# Fitting a minibinder to a YugN-like protein

Exposed aromatic rings invite a nonpolar partner, but charged groups beside them are costly to shield from water unless they find suitable polar contacts. This site on a YugN-like family protein from Paenibacillus poses both problems, with tryptophans and phenylalanines lying among arginines and acidic residues. Its partner here is a helical minibinder of 76 residues.

Target sequence: MIIENSGLNGVQSELGHLDEAADKVGFVRWQWEYYRATYDLKLTDRTSGSEFFVRVNTRAIEGKLENPHTVLNIEAVYIGRSTFPHGLDYESPIPKHILETATQRLGQLKQQLV

Starting binder: GNLSPENREILIGFIRMMLIREFGFSEEEAEEDLEDFRGMPTREFRSIFYWNLDALRRNGLFPDSFLRALRRILDQ

In silico complex, binder last:
Amino acid sequence: MIIENSGLNGVQSELGHLDEAADKVGFVRWQWEYYRATYDLKLTDRTSGSEFFVRVNTRAIEGKLENPHTVLNIEAVYIGRSTFPHGLDYESPIPKHILETATQRLGQLKQQLV
Amino acid sequence: GNLSPENREILIGFIRMMLIREFGFSEEEAEEDLEDFRGMPTREFRSIFYWNLDALRRNGLFPDSFLRALRRILDQ
Repeated sequence: MIIENSGLNGVQSELGHLDEAADKVGFVRWQWEYYRATYDLKLTDRTSGSEFFVRVNTRAIEGKLENPHTVLNIEAVYIGRSTFPHGLDYESPIPKHILETATQRLGQLKQQLV
Repeated sequence: GNLSPENREILIGFIRMMLIREFGFSEEEAEEDLEDFRGMPTREFRSIFYWNLDALRRNGLFPDSFLRALRRILDQ
């Protein structure tokens, strides 16, 4: 599921600042190249035992991801159900309480970036 | 020591899967990014791979046994 109204799309931040903000909220960054980074937050639905990830995708618009002053642009926010080995399923229904928690955590991330 | 060409290709295959399945790349976009990994010095390749494996272990996206298998390939 795409989260279009997170208020994060188009937000720009230096890598070092975004990393600190994301860590305070519980996001974990991973990247496979110098110009794109993904920030993931795992949410577990205790009712079903299913795991969901809130995913913030970024792209470097100035610099490389090895430099904490590199400027990232937040391009998209997703939530998907974890389906190893197939990755996230963005078409699975998102339980209401999971989506509410995701919205709260994204709001906290946005507040850290102001 | 150097990473064998066979093991490097296995690990690049995993990166390709991550780019397509987890990051939403087209096959063409993934191949463009993979050229950077193919030309990368082994020390840099291992550094990026170890860092990402540790991040993936911490976030729980993959089972630990699967990540350990990849680490074994990387360590050879």

None of these binders has been made or assayed, and all structures and outcomes are computed. Each variant edits the working design, meaning the best binder so far, and is compared with it.

## Helix 3 and the target's tryptophans

Q: What does N52Y, in helix 3, do?

A: The modelled interaction gets weaker. Binder Asn52 hydrogen-bonds to the backbone of target Gln31 and rests against Gln31 and Trp32. The variant has no reliable pose, but a bulky tyrosine probably cannot reproduce the small amide's bond.

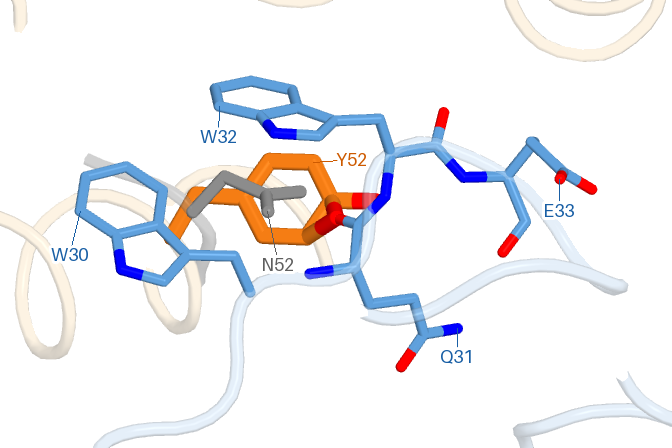
N52Y, with the old side chain gray, the new one orange, and target Trp30, Gln31, Trp32 and Glu33 blue. The close-ups each come from a single predicted structure, whose polar contacts are dashed; the discussion ignores those that don't recur across predictions.

Q: How does W51Y, one position earlier, fare?

A: Predicted binding is about the same, and the edit is not kept. Binder Trp51 lies along target Arg29, Trp30 and Gln31. A smaller aromatic ring may serve equally well, though the tyrosine's placement is uncertain.

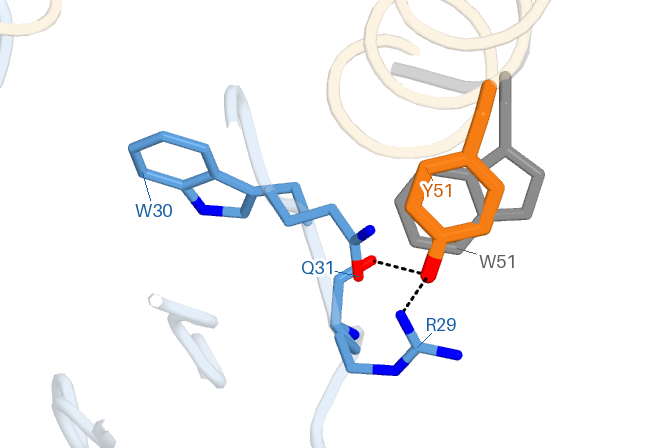
W51Y beside target Arg29, Trp30 and Gln31.

Q: What follows from A55L, further along the helix?

A: It weakens the computed interaction. Binder Ala55 sets its methyl group against target Trp30. Leucine cannot be placed with confidence, so crowding is only a plausible explanation.

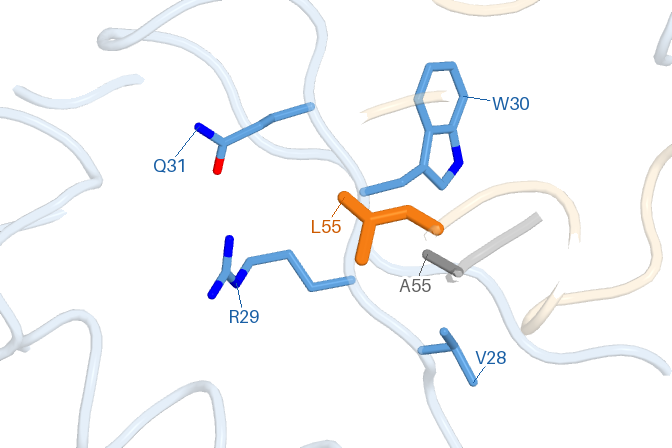
A55L with target Val28, Arg29, Trp30 and Gln31.

## Around target Arg36 and Phe84

Q: What happens with F25W, in the loop after helix 1?

A: Modelled strength holds about level, and phenylalanine stays. Binder Phe25 touches target Arg36, while tryptophan also reaches target Glu33. Elsewhere, binder Arg58 meets target Val28. The added contacts bring no evident benefit.

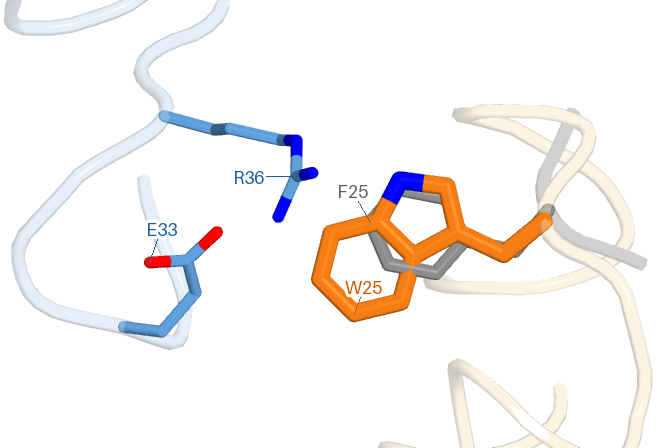
F25W next to target Glu33 and Arg36.

Q: How does helix 4 take F66V?

A: The predicted interaction is essentially unchanged, so the edit is left behind. Binder Phe66 leans on target Phe84. Valine's position is unresolved, but the result suggests that a large ring is dispensable here.

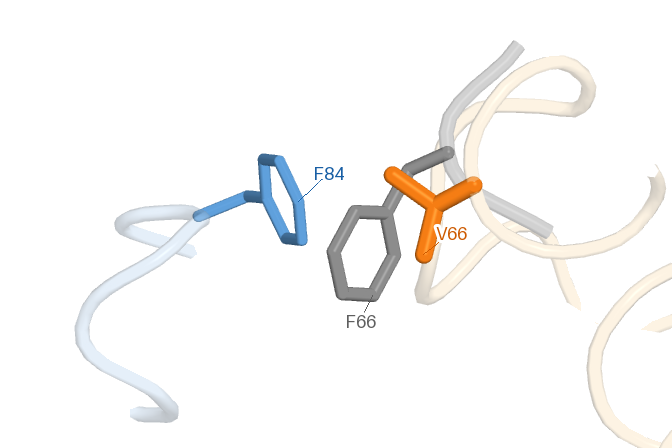
F66V near target Phe84.

Q: Back in the loop, what does F25E do?

A: Computed binding weakens. Glutamate might seem a natural partner for target Arg36, but it removes the binder ring lying against that residue. With no dependable pose, one can only infer that the ring's broad surface suits this spot better than a charge.

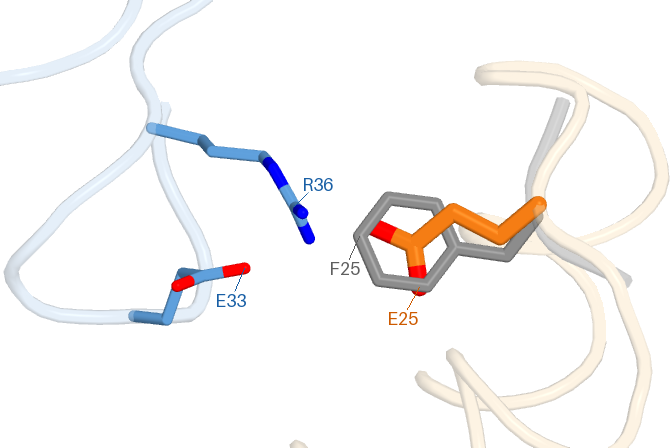
F25E laid onto the earlier design's pose, with target Glu33 and Arg36.

## The surfaces surrounding target Trp30 and Trp32

Q: What is the effect of F49Y, in helix 3?

A: The modelled interaction gets stronger, and Tyr49 enters the working design. Either ring sits against target Trp32. Binder Arg58 gains contact with target Val28, while binder Asn52 stops packing against target Gln31. The new hydroxyl shows no hydrogen bond to the target, so the cause of the gain is unclear.

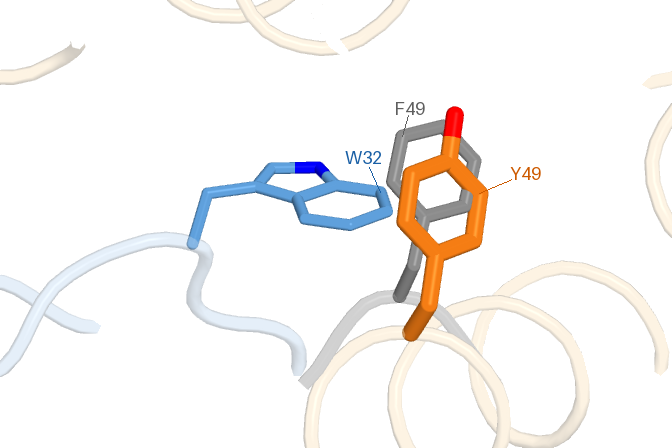
F49Y beside target Trp32.

Q: Where does F37M, in helix 2, leave the design?

A: Its predicted interaction is far weaker. Binder Phe37 presses against target Trp32. Methionine is also nonpolar but probably cannot replace a rigid aromatic face, although the variant's geometry is uncertain.

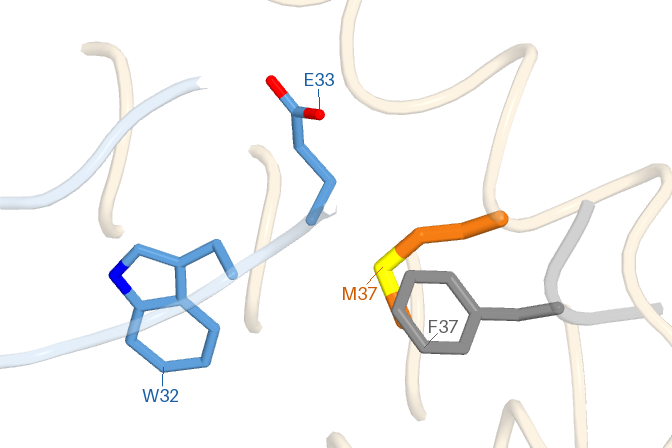
F37M with target Trp32 and Glu33.

Q: What does A55L do with binder Tyr49 in place?

A: Modelled binding weakens sharply. Once more, the contact between binder Ala55 and target Trp30 gives way to an unreliable pose. Losses in both backgrounds suggest that there is little spare room here.

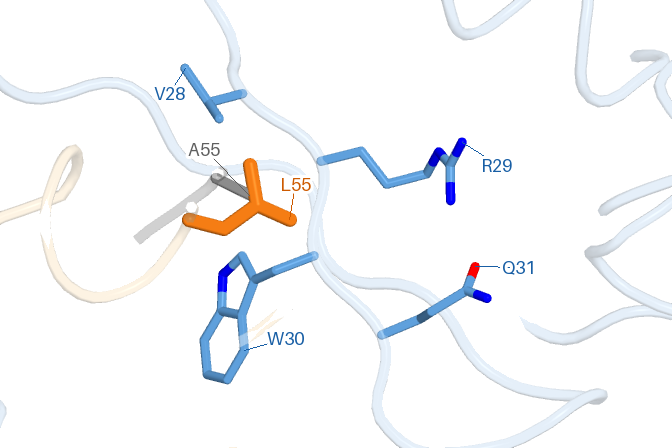
A55L near target Val28, Arg29, Trp30 and Gln31.

Q: How does M18L, in helix 1, compare?

A: The computed interaction is weaker. Binder Met18 spans target Trp30 and Trp32. Its flexible, unbranched chain may fit these rings better than leucine does, but there is no trustworthy pose to confirm this.

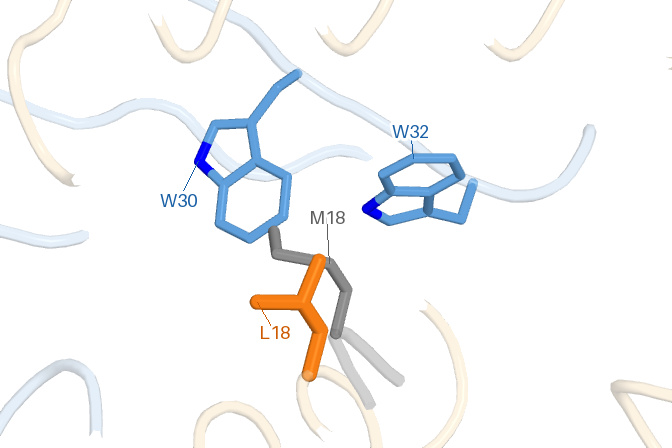
M18L with target Trp30 and Trp32.

Q: What about I15V, a turn earlier?

A: Predicted binding gets weaker. Both side chains touch target Trp32, though the shorter valine may cover it less fully. Binder Phe23 also trades target Arg36 for Asn57, and binder Asn52 and Leu61 gain packing with target Gln31 and Leu88, respectively. These additions evidently do not compensate.

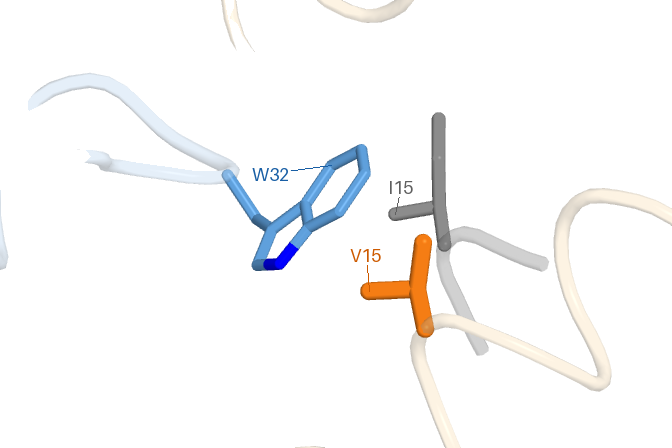
I15V next to target Trp32.

## Polar positions in helices 2 and 3

Q: What comes of N59S, at the end of helix 3?

A: It strengthens the modelled interaction and is carried forward. In the working design, binder Asn59 touches only target Val28, without the starting model's contacts to target Asp40 and Phe53. Serine keeps the Val28 contact, so the contacts alone do not explain the improvement.

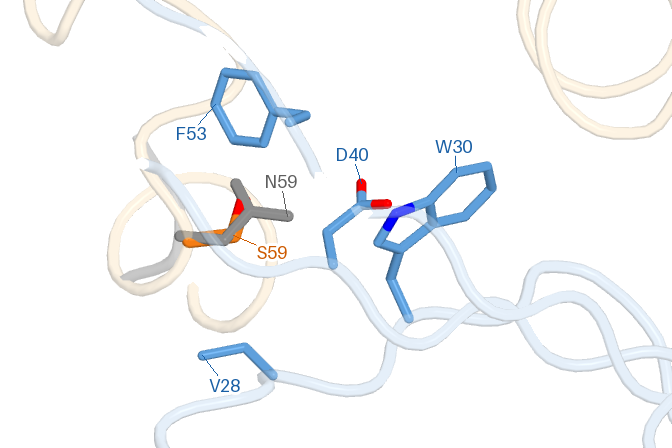
N59S among target Val28, Trp30, Asp40 and Phe53.

Q: How does D33V, in helix 2, turn out?

A: Computed binding grows stronger, and the working design takes on Val33. Binder Asp33 lies against target Glu33, bringing negative charges close together. Valine preserves the contact without the charge, which probably relieves repulsion.

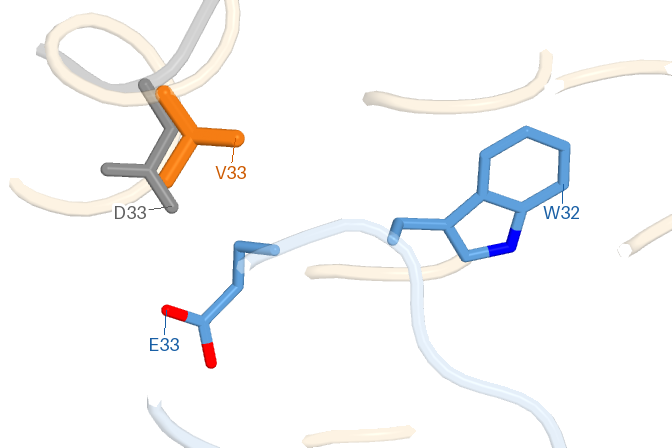
D33V beside target Trp32 and Glu33.

Q: What does E29F do in the same helix?

A: The predicted interaction weakens. Binder Glu29 forms a salt bridge with target Arg36, whereas phenylalanine finds no consistent partner on the target. Losing that charge pair is the likely cost.

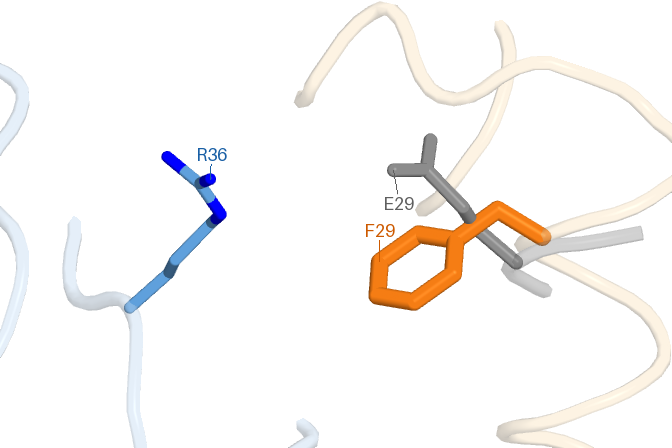
E29F near target Arg36.

## The binder's loops

Q: What is the result of P63I, in the loop before helix 4?

A: Modelled binding is weaker. Proline and isoleucine both meet target Phe84, so the contacts offer no explanation. Proline's constrained backbone may help to hold the loop in shape.

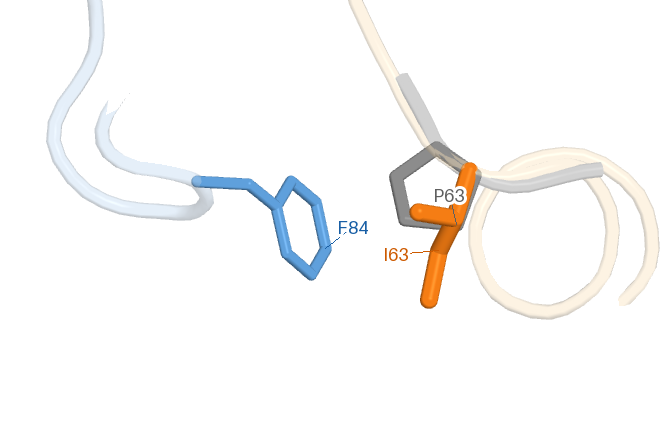
P63I with target Phe84.

Q: How does F25W fare in the current working design?

A: This time the computed interaction weakens. Binder Phe25 now reaches both target Glu33 and Arg36, and tryptophan adds no new partner. Since the same edit is neutral in the starting design, tolerance for the larger ring seems to depend on its surroundings.

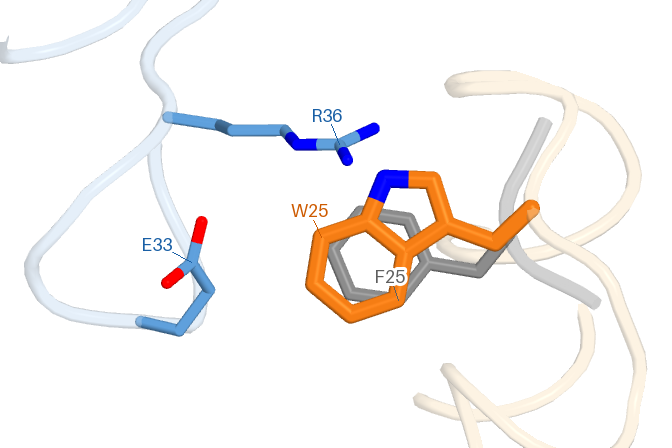
F25W beside target Glu33 and Arg36.

## The end of helix 1 and the target's strands

Q: What happens with F23M?

A: The predicted interaction gets stronger, and the edit is kept. Binder Phe23 contacts target Trp30, Arg36, Ala37 and Thr38, while methionine retains only Trp30 and Arg36. A flexible chain may settle here with less strain, even though it touches less of the target.

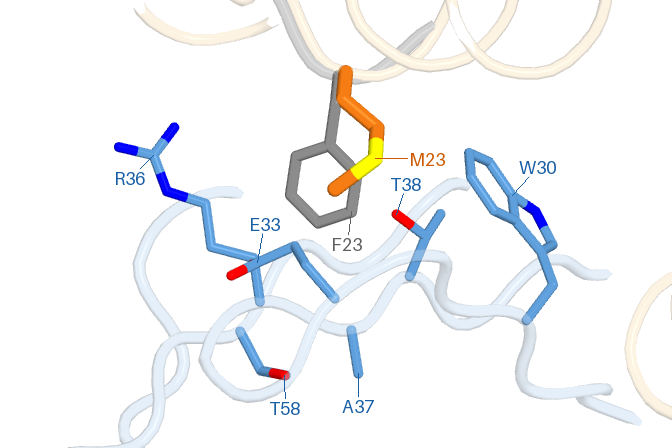
F23M with target Trp30, Glu33, Arg36, Ala37, Thr38 and Thr58.

Q: What does the neighbouring edit E22T do?

A: The modelled interaction becomes much weaker. Binder Glu22 rests on target Trp30 and Arg55, making a salt bridge and a backbone hydrogen bond with the arginine. Threonine keeps only the Trp30 contact, and binder Arg21 loses its hydrogen bond to the backbone of target Pro85. A short, neutral side chain apparently cannot sustain this polar network.

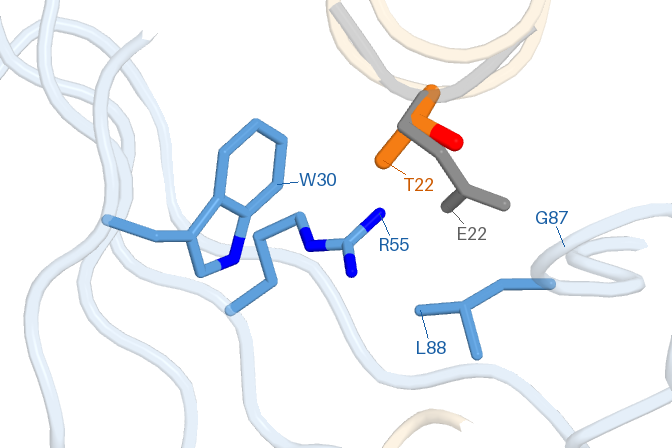
E22T among target Trp30, Arg55, Gly87 and Leu88.

## The whole interface

The best design carries F23M+D33V+F49Y+N59S. Its predicted interaction is far stronger than that of the starting binder, and its interface is modelled with confidence.

Final sequence: GNLSPENREILIGFIRMMLIREMGFSEEEAEEVLEDFRGMPTREFRSIYYWNLDALRRSGLFPDSFLRALRRILDQ

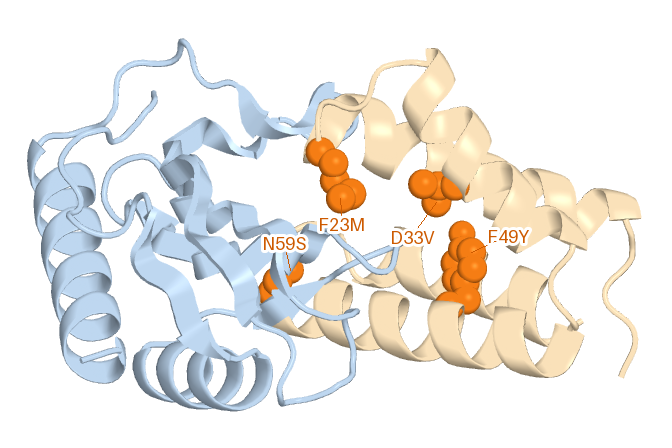
The final complex, with the target pale blue, the binder pale orange, and side chains that differ from the start as orange spheres.

The predictions favor a closely fitted, largely nonpolar surface around target Trp30 and Trp32. On the binder, that means aromatic Phe37 and Tyr49, flexible Met18 and Met23, isoleucine over valine at position 15, and small Ala55. Binder Phe14 and Leu56 also line this surface, though no variant probes them.

Around that core, the models favor specific polar partners: binder Glu22 for target Arg55, binder Glu29 for target Arg36, and binder Asn52 for the backbone of target Gln31. They also prefer uncharged Val33, small Ser59, and Phe25 and Pro63 in the binder's loops. Binder positions 51 and 66 appear more forgiving, accepting tyrosine and valine, respectively.

The predictions argue against placing an acid close to target Glu33, adding bulk at binder position 55, removing the ring at binder position 37, or giving up the glutamates' salt bridges. On this target, a side chain's fit and charge appear to matter more than how many residues it touches.